# Mutating a minibinder against FliW

The target, flagellar assembly factor FliW from Bacillaceae: MNIKTRYHEEIEVSKEDIIYFGSGIPGFPEDKEFINLPLGMDSSFSILQSINNEELGFVIAEPFSFFKEYEFDLDESVITQLKIKDKTDIIIYSIVTLGDSLATSTVNLQAPIIINKRESLGKQAILNTDKYHTKHVLATKKQMGQEG

The starting design, a 75-residue minibinder: MSEREELYFAFRRAREEIERRLEEEGDGDRRERLSAILALVELALAVLENPASPVSDRAFRRIYASIRAALEAIR

Modelled complex:
């Protein structure tokens, strides 16, 4: 199937790439079918795009690329709901928000998106911890080079 | 072609430029700085592709100008 992008490029989507979110995503309980649209072969970012609502998409990244010590335990309910049987089936994404610069762009580490790639099931889980928040700075000023 | 589409292709050209510079760059500090700019370019492209994004053309023009300035400073 083909999905129309904002710039009229057609992206071919196979049925196997569709990820089912049984409860939707918080705030969007009716949108249950998403696909991860990569932006390039080695891009750190992609779009988690609703199949049924072209105006609903989230910019996501693998949080471990930016936060090497990011870790958490999955609740038993999440494991059961996503039918997780092996840790190697799990993919973790975090929603990224663009600021005026990389230094003001943020990652939501409190509510990771958990995907079982074997079963094509996903859920945005909300972590019950004070360690992670909804707005962690994506990069430091040093990583951006010099100030502009 | 709309102004938003022109910005999109400008960011894509910036990505290609940075990727070429990274292929030739051997200095660790310069590579780290180029990689940080590349990440910003890729994030901007992701947001441009996201139909739900509220980011304005003016904001993208500012971000692009910052990217050009940062790249020039790394020469």
């Amino acid at each position: 199937m083909n999905i129309k992008t904002r710039y009229h490029e057609e992206i071919e989507v196979s049925k196997e790439d569709i990820i089912y979110f049984g409860s939707g995503i918080p705030g969007f309980p009716e949108d249950k079918e998403f696909i991860n649209l990569p932006l390039g072969m080695d891009s750190s970012f992609s779009i988690l795009q609703s199949i049924n609502n072209e105006e609903l998409g989230f910019v996501i990244a693998e949080p471990f690329s930016f936060f090497k010590e990011y870790e958490f335990d999955l609740d038993e309910s999440v494991i059961t709901q996503l039918k997780i049987k092996d840790k190697t089936d799990i993919i973790i994404y975090s929603i990224v928000t663009l600021g005026d610069s990389l230094a003001t762009s943020t990652v939501n580490l409190q509510a990771p998106i958990i995907i079982n790639k074997r079963e094509s099931l996903g859920k945005q889980a909300i972590l019950n911890t004070d360690k992670y928040h909804t707005k962690h700075v994506l990069a430091t000023k040093k990583q951006m080079g010099q100030e502009g | 072609m709309s102004e938003r589409e022109e910005l999109y292709f400008a960011f894509r050209r910036a990505r290609e430029e940075i990727e070429r510079r990274l292929e030739e760059e051997g200095d660790g500090d310069r590579r780290e700085r180029l990689s940080a700019i590349l990440a910003l370019v890729e994030l901007a492209l992701a947001v441009l592709e996201n139909p739900a994004s509220p980011v304005s053309d003016r904001a993208f023009r500012r971000i692009y100008a910052s990217i050009r300035a940062a790249l020039e400073a790394i020469r």

The site includes a hydrophobic surface formed by target F45, V59, V96, L98 and L102, which the binder meets with helix 2. Helix 3 lies by target L98 and D100, while helix 1 and the loop after helix 2 reach target R6 and Y7. Below, residues belong to the binder unless marked as the target's.

Nothing here has been measured experimentally; structures and outcomes alike are model-based predictions. Each variant is compared with the working design, the best one so far.

## R33E, E49R and N50Y

Problem: Do R33E, E49R and N50Y weaken or strengthen the binder's predicted grip?

Solution: They weaken it, and are dropped. R33 only grazes target Q146, but E49, ending helix 2, rests against target Y7 and L39, and loop residue N50 hydrogen-bonds to the backbone of target G57. The variant cannot be placed reliably, so its contacts are unknown. Reversed charge at 49 or a bulky ring at 50 may be responsible.

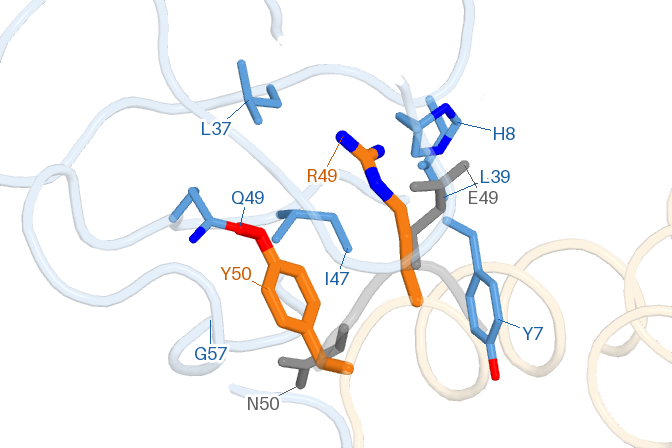
E49R and N50Y, with old side chains gray, new ones orange, and target residues including Y7, L39 and G57 blue. Here and below, any dashes link polar atoms that lie close in one sampled model; the text goes by what most predictions agree on, which may be fewer bonds.

## E42L

Problem: Would you expect E42L to loosen the binder's hold?

Solution: Yes, the modelled hold loosens, so E42 stays. This helix 2 glutamate lies against target F45. Leucine looks a natural partner for that ring, yet no dependable binding geometry emerges. The position may need a polar tip as well as a hydrocarbon stem.

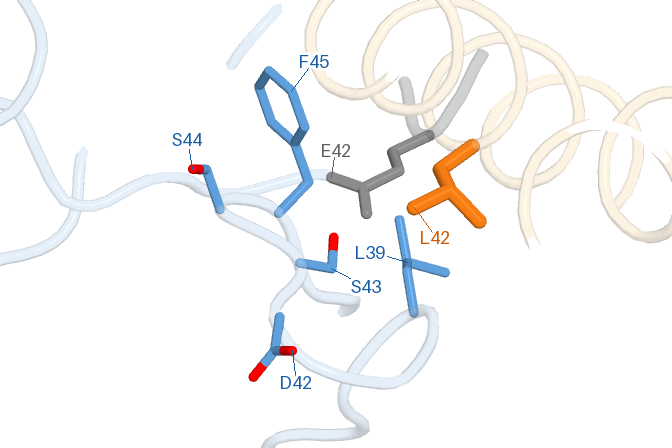
E42L beside target S43, S44 and F45.

## I63A

Problem: Does I63A reduce the binder's predicted affinity?

Solution: Yes, it reduces it, and I63 stays. From helix 3, isoleucine leans on target L98 and D100. The variant's placement is uncertain, but alanine is probably too short to keep that packing.

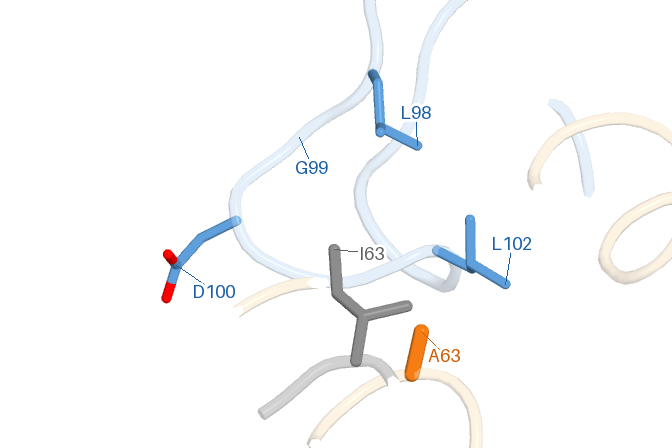
I63A near target L98, D100 and L102.

## R4V, R33Y and E42Y

Problem: Do R4V, R33Y and E42Y weaken or strengthen the computed grip?

Solution: They weaken it, and none is kept. R4 in helix 1 sits near the like charge of target R6, R33 skims target Q146, and E42 contacts target F45. The new contacts cannot be assigned. Any relief from repulsion is apparently outweighed, perhaps by tyrosine's bulk at 42.

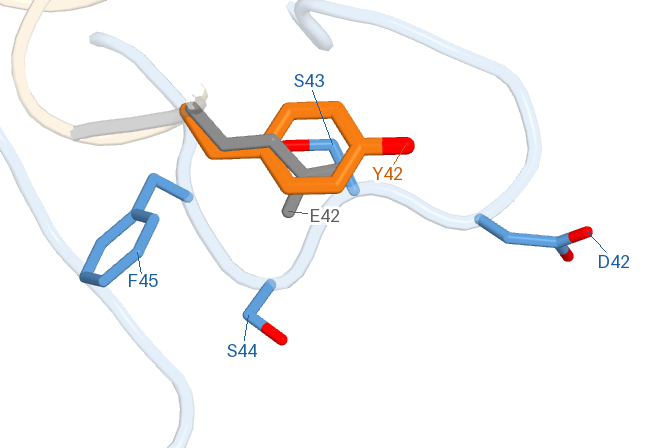
E42Y, overlaid on the earlier design's pose, near target D42 and F45.

## L43F

Problem: Would you expect L43F to loosen the hold?

Solution: Yes, the predicted hold loosens, and the starting sequence remains the working design. L43 in helix 2 nestles among target F45, V96 and L98. Phenylalanine is also hydrophobic, but gives no trustworthy placement, suggesting that its rigid ring overfills the space.

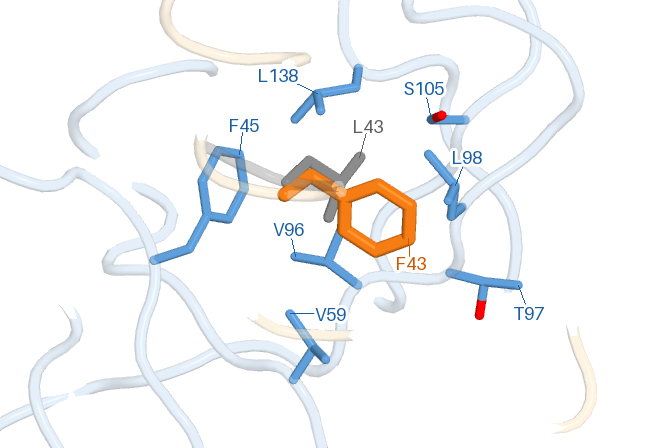
L43F, overlaid on the earlier design's pose, among target F45, V96 and L98.

## P51K, A52G and A59R

Problem: Do P51K, A52G and A59R reduce predicted affinity?

Solution: No, they raise it greatly, giving a new working design. In the loop, P51 lies against target E55 and hydrogen-bonds through its backbone to target R6. K51 keeps that bond, forms a salt bridge with target E54, bonds to the backbone of target K4 and lies along target T5 and R6. Position 52 makes only glancing contact before and after, while E49 gains a hydrogen bond to target T5.

In helix 3, A59 has no lasting contact, whereas R59 bonds to the backbone of target L98 and forms a salt bridge with target D100. Pairing long basic side chains with target acids plausibly explains the gain, though no mutation is tested alone.

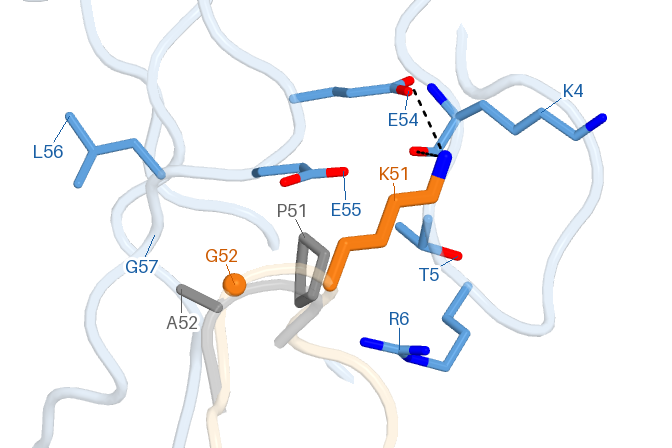
P51K and A52G near target K4, R6, E54 and E55.

## R62H and S66R

Problem: Do R62H and S66R weaken or strengthen the modelled grip?

Solution: They weaken it sharply, and are discarded. In helix 3, R62 forms a salt bridge with target D100, while S66 has no regular partner. The variant's geometry is unresolved. Histidine, shorter and mostly neutral, probably loses the bridge, though R66 may also interfere.

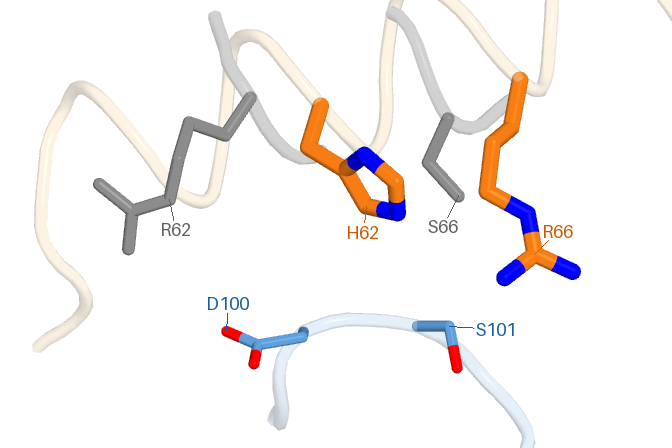
R62H and S66R near target D100 and S101.

## K51E

Problem: Would you expect K51E to loosen the hold?

Solution: Yes, the predicted hold loosens greatly, so K51 stays. Lysine pairs with target E54 and contacts target K4, T5 and R6. Glutamate yields no reliable arrangement, and would probably repel the acid that lysine attracts.

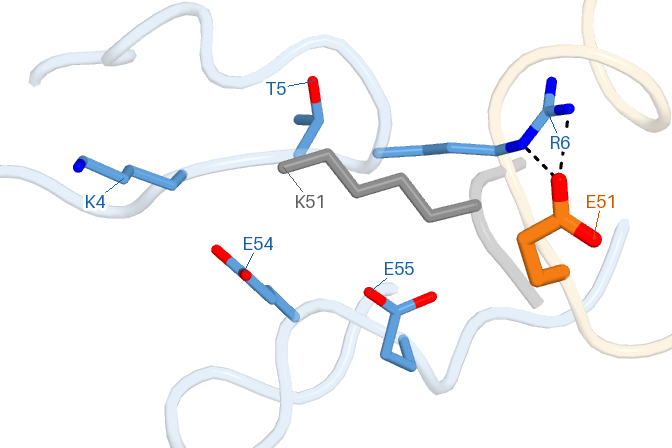
K51E near target R6, E54 and E55.

## E32Y, A44P and R59V

Problem: Do E32Y, A44P and R59V reduce computed affinity?

Solution: Yes, steeply, and all are dropped. E32 in helix 2 forms a salt bridge with target K142, as R59 does with target D100, and neither replacement is charged. A44 only brushes target L98, but proline could distort helix 2. With the new complex poorly defined, any of these may contribute.

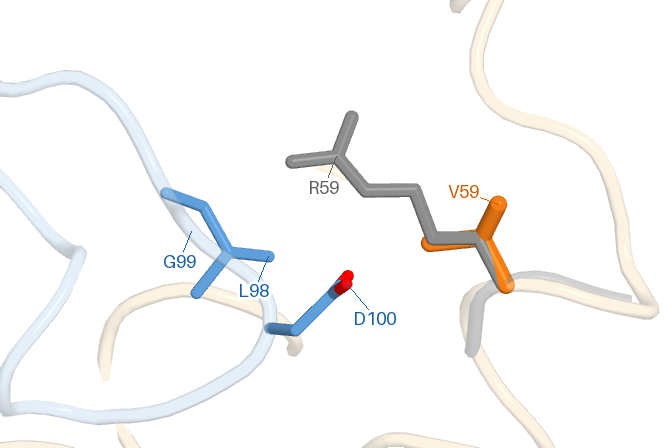
R59V, overlaid on the earlier design's pose, near target L98 and D100.

## A39I

Problem: Does A39I weaken or strengthen the predicted grip?

Solution: It strengthens it, and joins the working design. Alanine at this helix 2 position hardly reaches target F45 and L102. Isoleucine packs against both and against target F66, while A36 gains contact with target M144. The larger side chain appears to fill spare hydrophobic space.

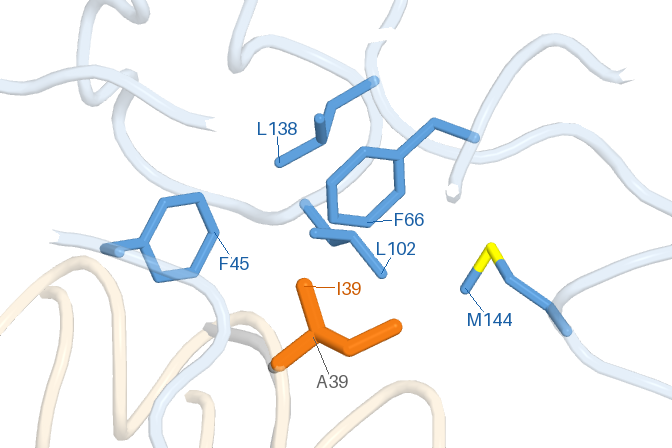
A39I among target F45, F66 and L102.

## E32L, E42I and A46L

Problem: Would you expect E32L, E42I and A46L to loosen the hold?

Solution: Yes, the modelled hold is far looser, and none is kept. Along helix 2, E32 now only grazes target K142 and Q143, E42 meets target F45, and A46 sits against target V59. The variant has no dependable placement. Leucine may crowd position 46, and losing the acids may also hurt.

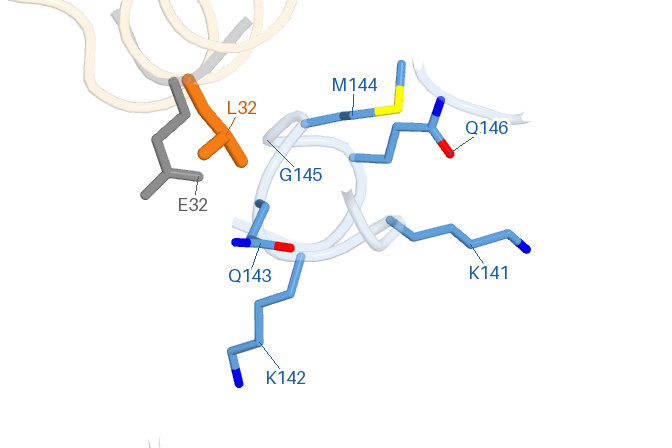
E32L, overlaid on the earlier design's pose, near target K142 and Q143.

## K51P and G52S

Problem: Do K51P and G52S reduce predicted affinity?

Solution: Yes, greatly, so the loop stays as it is. Proline keeps the backbone bond to target R6 and touches target E54 and E55, but loses lysine's salt bridge. E49 also loses its hydrogen bond and packing with target H8. Where G52 merely skims target E55, S52 bonds to the backbone of target G57, and N50 gains contact with target V59. These additions apparently cannot offset the losses.

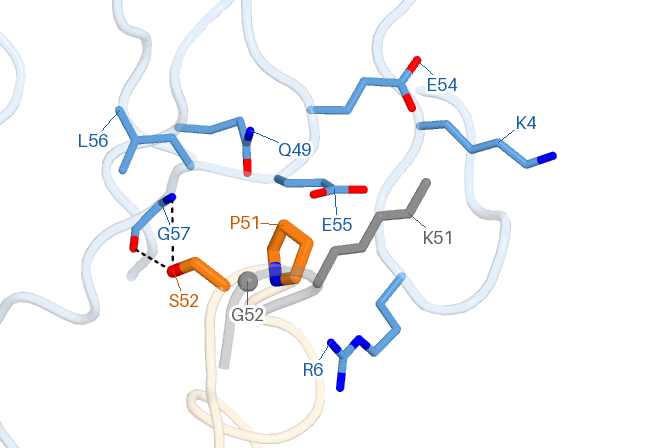
K51P and G52S near target R6, E54, E55 and G57.

## E32A

Problem: Does E32A weaken or strengthen the computed grip?

Solution: It weakens it greatly, and is discarded. E32 touches target K142 and Q143 only lightly, and the variant cannot be placed with confidence, so contacts do not explain so large a loss. Attraction to target K142, its earlier salt-bridge partner, may still matter.

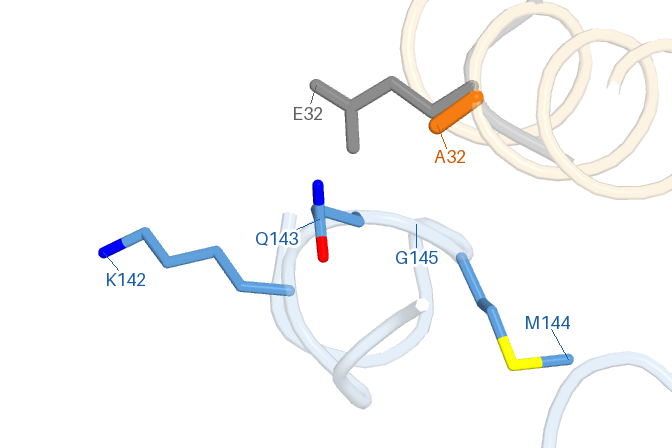
E32A, overlaid on the earlier design's pose, near target K142 and Q143.

## E32D and V47N

Problem: Would you expect E32D and V47N to loosen the hold?

Solution: No, the predicted hold tightens, and both enter the working design. D32 keeps the negative charge and the faint contact with target K142 and Q143. In helix 2, N47 rests on target L98 as valine does, while A36 loses contact with target M144. These contacts do not explain the gain, and neither mutation can be credited alone.

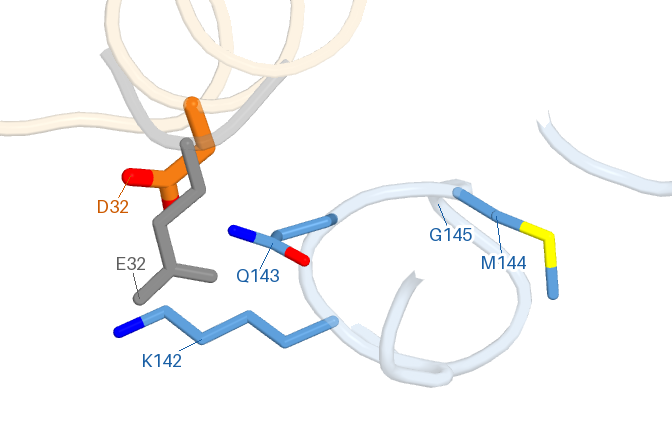
E32D near target K142, Q143 and M144.

## R33V, D57N and Y64F

Problem: Do R33V, D57N and Y64F reduce modelled affinity?

Solution: No, they leave it about as is, and are not adopted. Position 33 in helix 2 and positions 57 and 64 in helix 3 lack persistent target contacts before and after. Hydrogen bonds from E49 to target T5 and from the K51 backbone to target R6 disappear without evident net cost.

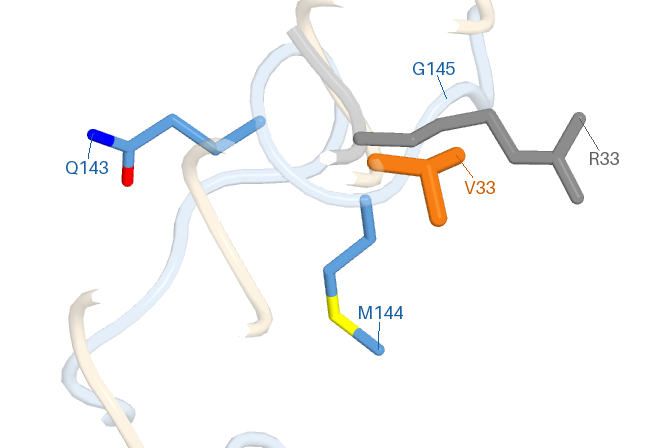
R33V with target Q143, M144 and G145.

## E19R and S35R

Problem: Do E19R and S35R weaken or strengthen the predicted grip?

Solution: Neither, it is essentially unchanged, and the working design stands. Position 19 in helix 1 goes from no lasting contact to brushing target D42, while position 35 in helix 2 remains unengaged. E49 gains a backbone-to-backbone hydrogen bond with target R6. Both arginines seem too peripheral to matter.

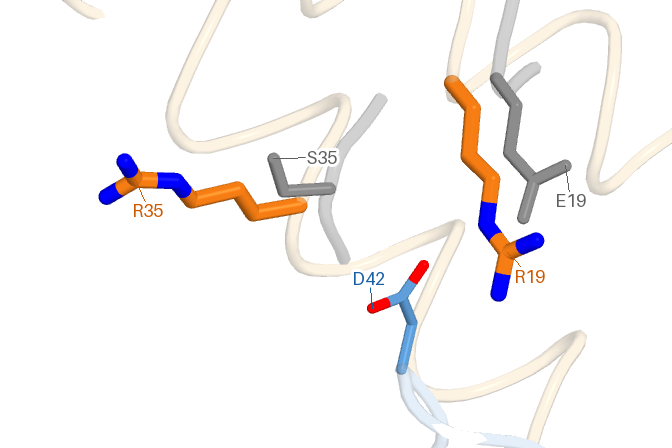
S35R and E19R with target D42.

## What FliW wants from a binder

The best design carries E32D, A39I, V47N, P51K, A52G and A59R, and is predicted to bind far better than the start, with a confidently modelled interface.

Its sequence: MSEREELYFAFRRAREEIERRLEEEGDGDRRDRLSAILILVELALANLENKGSPVSDRRFRRIYASIRAALEAIR

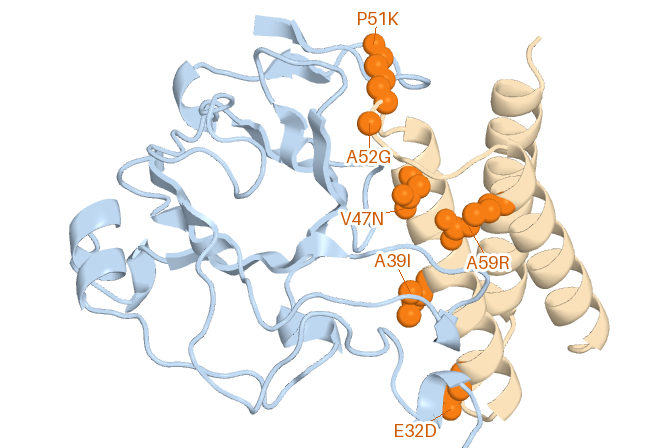
The whole final complex, with the target pale blue, the binder pale orange and side chains that differ from the start as orange spheres.

The predictions favor aliphatic side chains sized to the hydrophobic surface: I39 against target F45, F66 and L102, L43 among target F45, V96 and L98, and I63 on target L98. Around this core they favor complementary charges, with K51 facing target E54, R59 and R62 facing target D100, and an acid at 32 near target K142. E49 and N50 supply hydrogen bonds, although they, like those arginines, are only mutated in combination.

The predictions argue against enlarging L43 to phenylalanine, shrinking I63, making E42 hydrophobic, reversing the charge at 51 or removing it at 32. Less directly, they caution against proline at 44 and extra bulk at 46.